# Designing a nanobody against glutaredoxin-1

The target is glutaredoxin-1 from Salvator merianae: MAEQFVKSKLAPNKVVVFGKPGCPYCHKAMDLLNELRLKPGHMEYVDLTARSDTNEIQNYFQQTTGARTVPRIFIGEKCIGGYTDLESLYRSGELKSMLEKIGAL

The starting nanobody, numbered sequentially along its chain: EVQLVESGGGLVQAGGSLGLSCSASGLKFPSNIMGWYRQAPGKQREFVARIFLSGGTAYADTVKGRFTISRDNAKNTVYLQMNSLKPEDTAVYYCSSFGASLEEYWGQGTLVTVSS

Here is the predicted structure of the unmutated complex.
């Protein structure tokens, strides 16, 4: 089940990025997050193309987050959106606060 | 203190339209992800719509094409325009928000009744 898989990747103390190898914004999201140098074990990248049910997972994202596109980004089990949402949080200084709140910085 | 106050609920005929608003205070509204949920009698609270910082929107399948979420950052207000209403849309509608604290805040709810 797509829901069970997605939820299995989430945790209150993690940043999880669901992405695909050919996705430029997935690369940008990972570059941004890696520059912040999160503590080990607090970030995971999930490659959706490593699965046979990729389409079902993206449909689940459409239903629950409003977009089936990648990257789909979760912080502390909350969907914050995609790359442009992550960038907005970064530019406002709110991303650092979120990451500190979950213990990832 | 964070407060979310919904308004605009009421009785409406099936096929009609109704607009809800949610005024927010005590938070950095432009930096909060805002949403709407609803709870029908005897049912669990369910997701209706969300608006992200980028302006991107999300909708439950049951309301897509009929409901529109929007926000006015200058007024600290999020809106839900509900068109083509059905009796199944009858519920208490709740405004929600979360931001950097990752703590989710909820309003008290506004009742929408759609009569057949």

All structures here are computed, and every effect on binding is a prediction, not a measurement.

1. Would the S54F variant outcompete the starting design for the target? No, it is predicted to lose by a wide margin. In the binder's CDR2, S54 hydrogen-bonds to target D85 through both side chain and backbone. Phenylalanine has no hydroxyl and may be too bulky here, though the variant cannot be placed reliably enough to tell.

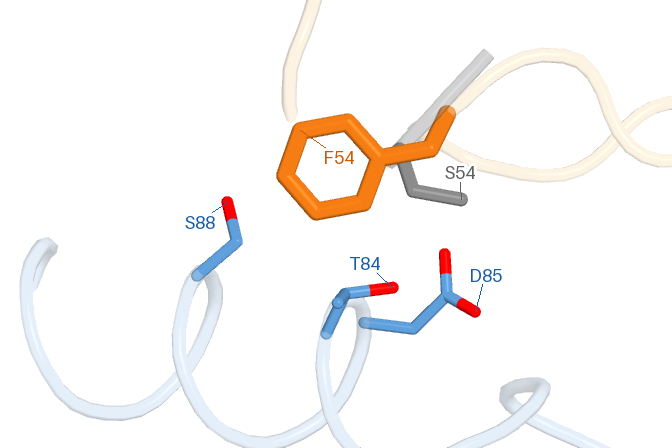
The S54F edit near target T84, D85 and S88, with the old side chain in gray, the new one in orange and target residues in blue. Dashes in these pictures mark polar contacts in a single prediction; the text goes by what most predictions agree on, which may be fewer bonds.

2. Is the variant with S31Y and L53Q expected to be better, worse or tied? Better. In CDR1, Y31 keeps serine's contact with target E94 and also reaches S92. In CDR2, L53 rested against target S88 and L89, whereas Q53 stays against L89 and hydrogen-bonds to its backbone and to S92. The amide seems to suit this partly polar helix surface, although neither edit can be credited alone. Framework F47 also settles onto target T64 to G66, while binder R50 and the S54 backbone lose hydrogen bonds. This variant becomes the current lead.

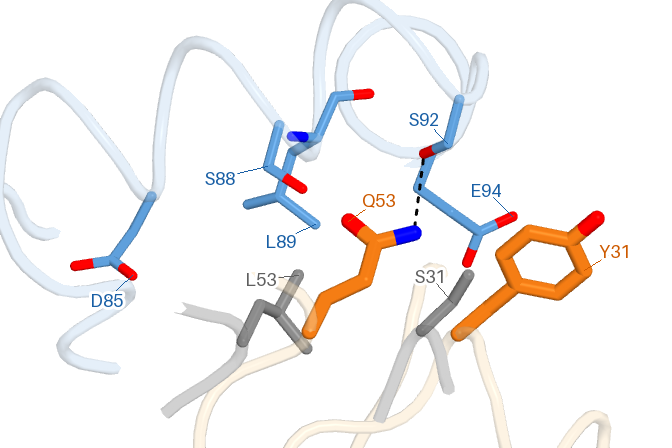
The S31Y and L53Q edits with target S88, L89, S92 and E94.

3. Suppose F52Y and F98I were introduced into the current lead: what would happen to its binding? It would probably weaken. In CDR2, Y52 touches target I80, G81 and D85, just as phenylalanine did. In CDR3, I98 still meets target K78, but nearby binder A100 loses target S97. These similar contacts do not reveal which edit is responsible.

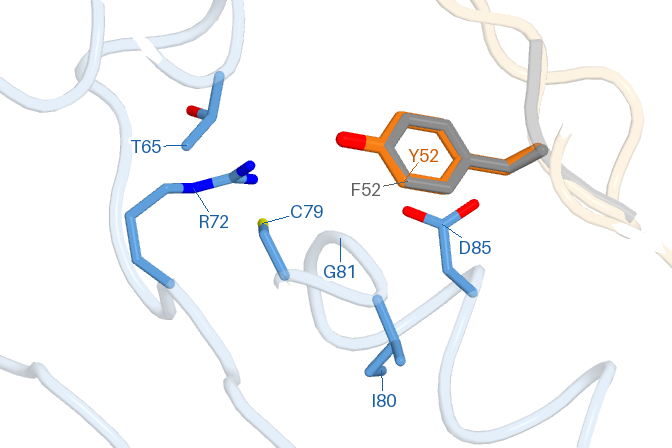
The F52Y edit with target T65, C79, I80, G81 and D85.

4. Does A58G favor binding or disfavor it? The prediction favors it. A58 in CDR2 lies against target G66, which glycine only grazes. Framework D61 trades a hydrogen bond to target Q62 for one from its own backbone to Q63. Removing the methyl group may let this stretch of the binder sit more comfortably against the target. A58G joins the current lead.

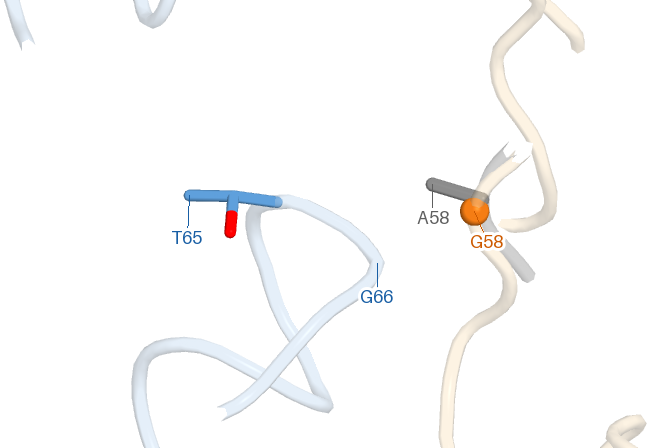
The A58G edit beside target T65 and G66.

5. Would the S54G variant outcompete the current lead? No, it would plausibly fall far behind. Glycine makes a backbone hydrogen bond to target D85, but serine's side-chain bond and packing are gone. Since glycine cannot crowd the site, the likely costs are the missing hydroxyl and a floppier loop.

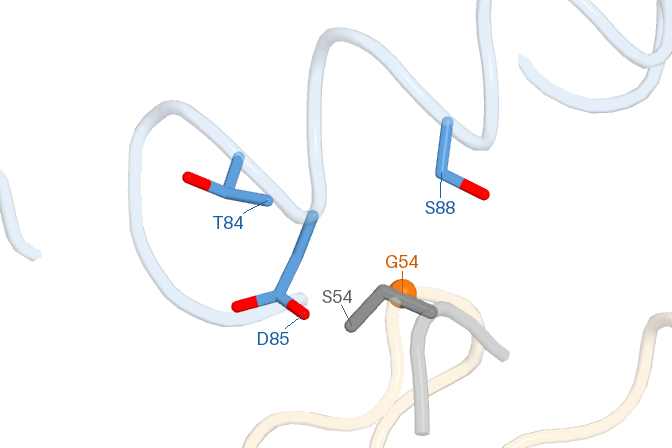
The S54G edit beside target T84, D85 and S88.

6. Is the variant with Q53N and S54K predicted to be better, worse or tied? Much worse. The shorter N53 hydrogen-bonds to target S88 and still touches L89, but loses glutamine's bonds to S92 and the L89 backbone. K54 lies against target S88 and gives up D85, forming no salt bridge despite the opposite charges. Either edit could account for the drop.

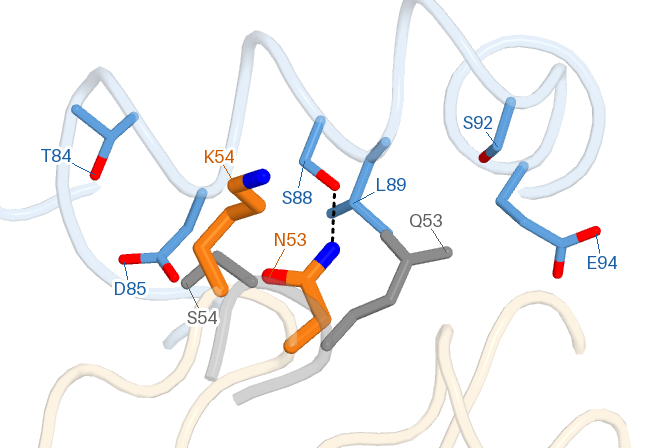
The Q53N and S54K edits with target D85, S88, L89 and S92.

7. What would happen to binding if Q53V and G56S were introduced? Probably little change at all. V53 keeps contact with target L89 but cannot make glutamine's side-chain hydrogen bonds. Also in CDR2, S56 hydrogen-bonds to target D85, where glycine had no steady contact. A gain may be offsetting a loss, and the current lead stays as it is.

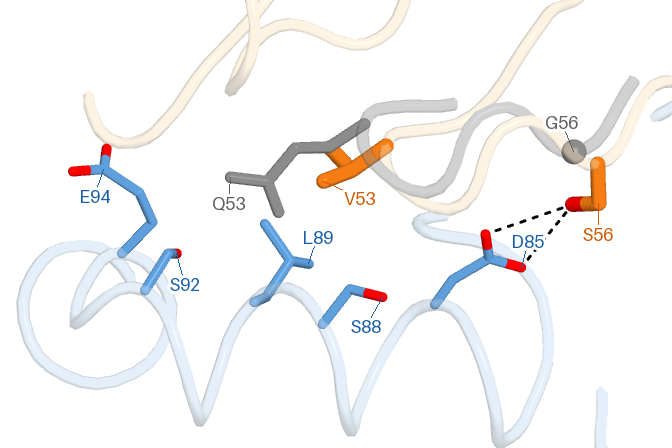
The Q53V and G56S edits with target D85, S88, L89 and S92.

8. Does S54T favor binding or disfavor it? It is predicted to disfavor it. Threonine preserves serine's hydrogen bond and packing with target D85. Next door, however, binder Q53 loses its bond to target S92 and gains one to the D85 backbone. The added methyl group may nudge the loop, which suggests that size matters here as well as the hydroxyl.

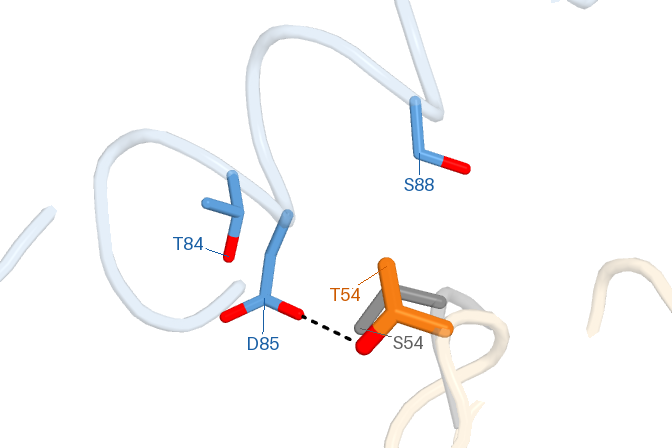
The S54T edit near target T84, D85 and S88.

9. Could the I33D variant beat the current lead for the target? No, it would plausibly lose badly. I33 in CDR1 makes a hydrophobic contact with I80 on a target strand. With aspartate, the modeled complex has no dependable arrangement. Burying a charge against a nonpolar side chain is costly, which is a likely explanation.

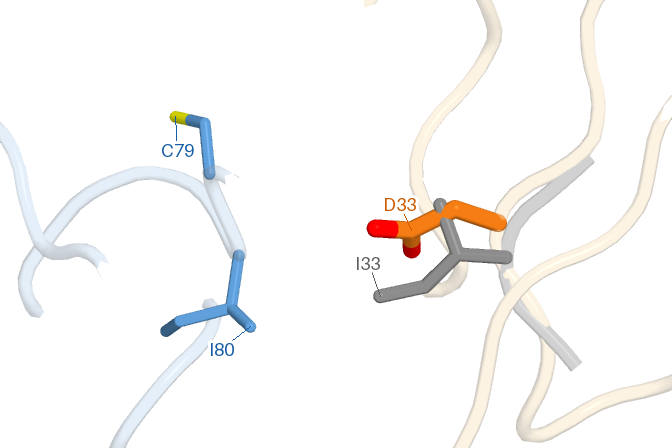
The I33D edit next to target C79 and I80.

10. Is a variant with F52Y alone expected to be better, worse or tied? Better. Tyrosine keeps the ring's contacts with target I80, G81 and D85, adds C79, and hydrogen-bonds to the backbone of T65. Binder S54 also gains contact with target T84. The hydroxyl appears to anchor a ring that already fits. This points to F98I as the problem in variant 3, although that variant also lacked A58G. F52Y is carried into the current lead.

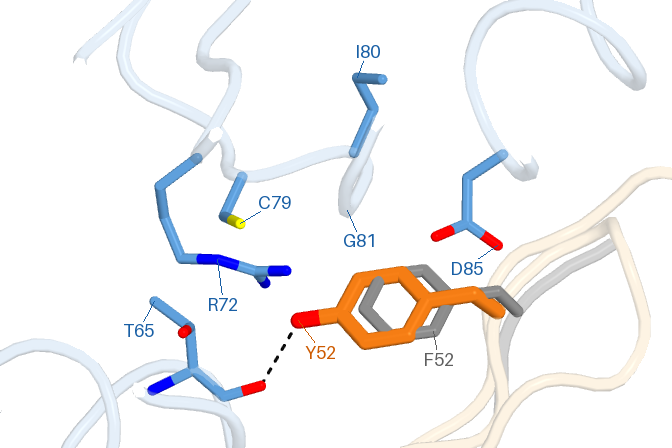
The F52Y edit among target T65, C79, I80, G81 and D85.

11. Suppose Y52M were introduced: how would binding respond? It would probably weaken. Methionine still touches target I80 and D85, but loses C79, G81 and the hydrogen bond to T65. Binder R50 picks up contacts with target T65 and C79, while binder S54 loses its packing on T84 and D85. A flexible chain seems a poor substitute for the broad ring.

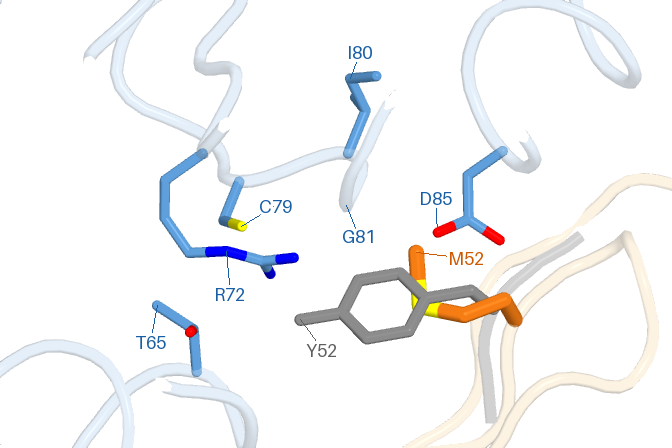
The Y52M edit with target T65, C79, I80, G81 and D85.

12. Do S101D and E104Y together favor binding or disfavor it? The prediction strongly disfavors the pair. In CDR3, S101 only brushes target K101, while E104 forms a salt bridge with target K78. Aspartate could in principle pair with K101, but tyrosine removes the charge that paired with K78. That loss is a plausible cause, though the edits come together and the variant's position on the target is too uncertain to interpret.

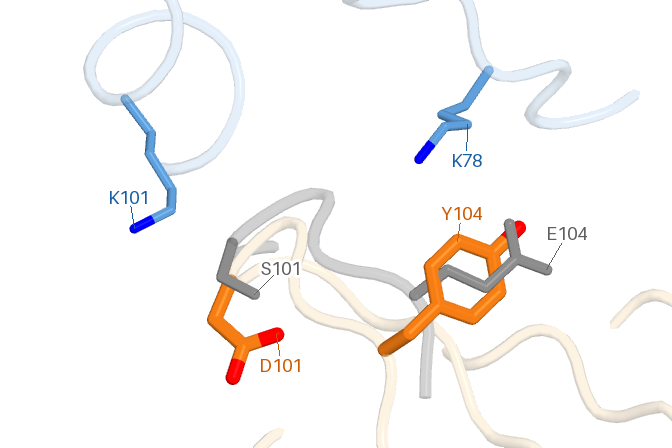
The S101D and E104Y edits with target K78 and K101.

13. Would the R50D variant outcompete the current lead? No, it is predicted to trail far behind. R50 in CDR2 only skims target T64, T65 and C79, and aspartate just skims T65. Yet binder Y52 loses both its hydrogen bond to T65 and its contact with C79, and new contacts elsewhere do not compensate. Arginine may support the neighboring tyrosine, or the charge reversal may be unwelcome near target D85.

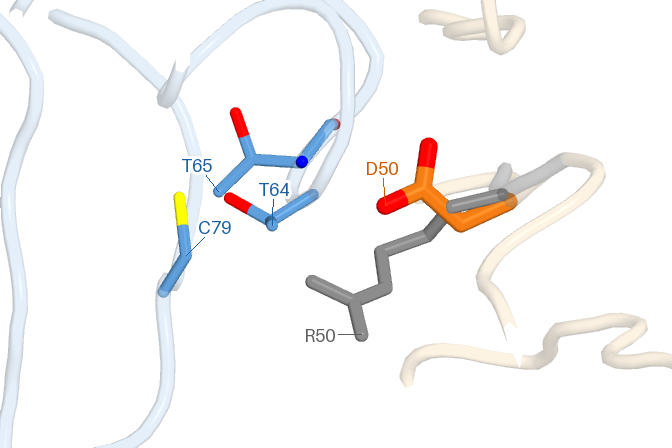
The R50D edit near target T64, T65 and C79.

14. Is the variant with Y31F and Y52H predicted to be better, worse or tied? Far worse. F31 removes the hydroxyl from the ring lying against target S92 and E94. H52 puts a smaller, more polar ring where tyrosine spanned target T65, C79 to G81, and D85. No trustworthy binding arrangement emerges, so the harm cannot be assigned to either edit.

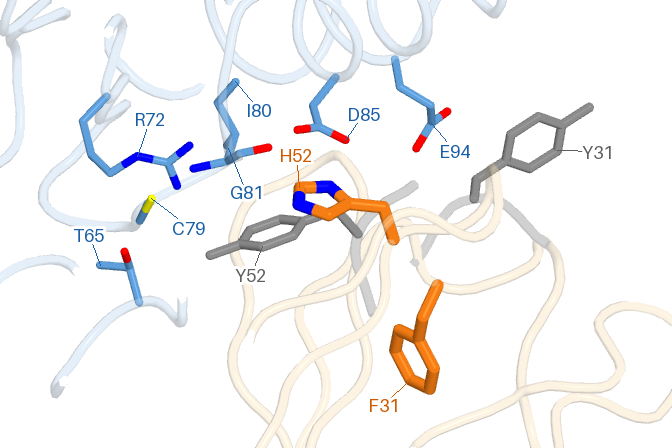
The Y31F and Y52H edits, with the variant laid onto the earlier design's pose, near target T65, I80, D85 and E94.

15. What would Y52A do to binding? It would probably weaken it sharply. Alanine gives up tyrosine's hydrogen bond and nearly all its packing, leaving a faint touch on target D85. Binder R50 again gains target C79, and binder S54 again loses packing on T84 and D85. The drop is larger than with methionine, consistent with this site needing to be filled.

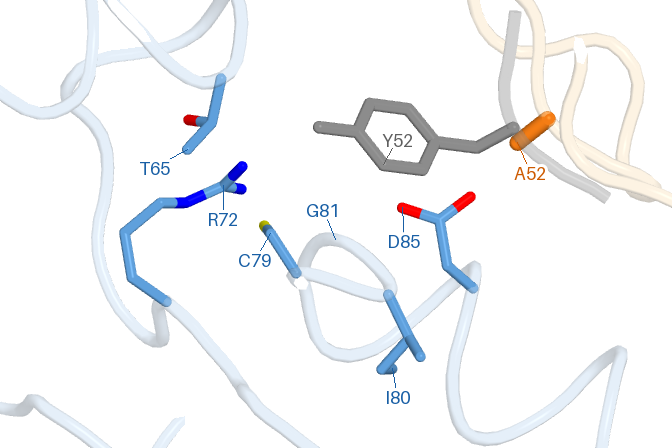
The Y52A edit with target T65, C79, I80, G81 and D85.

16. Does S54Y favor binding or disfavor it? It is expected to disfavor it heavily. Tyrosine lies against target T84 and S88, but loses serine's hydrogen bond and packing with D85. Binder Y52 also loses target C79. A hydroxyl at the far end of a ring apparently cannot replace one held close to the backbone.

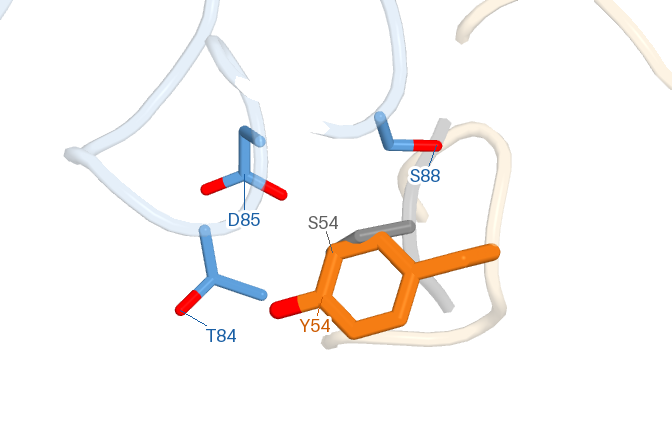
The S54Y edit near target T84, D85 and S88.

17. Would the variant with Y52D and Q53I outcompete the current lead? No, it would plausibly lose by a long way. D52 abandons the ring's contacts and brings a negative charge close to target D85. I53 touches target L89 and bonds to D85 through its backbone, but loses glutamine's hydrogen bonds to S88, S92 and the L89 backbone. Repulsion and an unfilled site at 52 are likely contributors, though the edits are not separated.

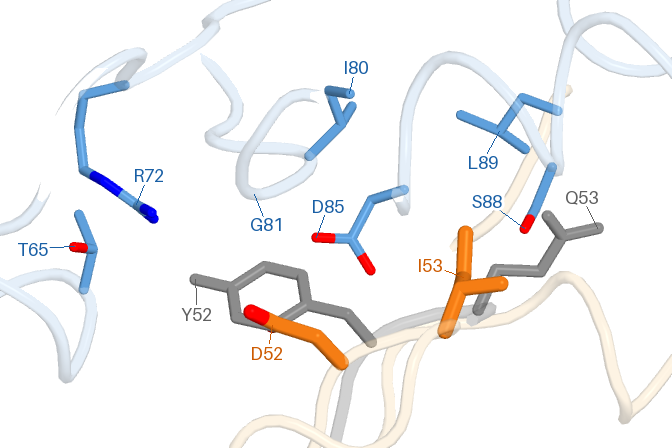
The Y52D and Q53I edits with target I80, D85, S88 and L89.

The best design overall is variant 10, which carries S31Y, F52Y, L53Q and A58G. It is predicted to bind far better than the starting design, and its interface is modeled with confidence.

Its sequence is: EVQLVESGGGLVQAGGSLGLSCSASGLKFPYNIMGWYRQAPGKQREFVARIYQSGGTGYADTVKGRFTISRDNAKNTVYLQMNSLKPEDTAVYYCSSFGASLEEYWGQGTLVTVSS

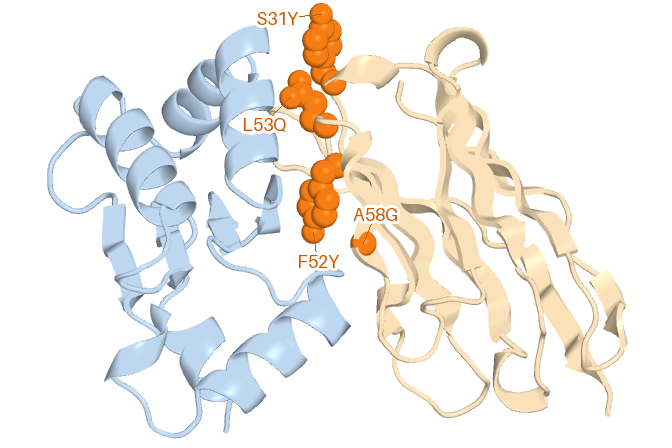
The final complex, with the target in pale blue, the binder in pale orange and side chains that differ from the start as orange spheres.

For this target, the predictions favor an interface centered on CDR2. Binder position 52 does best with tyrosine, whose ring covers target C79 to G81 and D85 while its hydroxyl reaches the T65 backbone. Position 54 favors serine against target D85, since every replacement tried, smaller or larger, fares worse. Glutamine at 53 bonds along the target helix from S88 to S92, though valine ties when accompanied by G56S. Glycine is preferred to alanine at 58, and arginine is worth keeping at 50 despite its light contacts.

Around that center, the predictions favor hydrophobic I33 against target I80. The best design also sets Y31 against target S92 and E94, F47 against T64 to G66, and F98 and L102 against K78. Its salt bridges join binder K28 to target E94 and binder E104 to target K78. None of these supporting residues is tested alone, so their individual value is less certain.

The predictions argue against aspartate at 33, 50 or 52, against giving up the large ring at 52, and against adding bulk or removing the hydroxyl at 54. More tentatively, they also discourage replacing F98 or breaking the E104 salt bridge.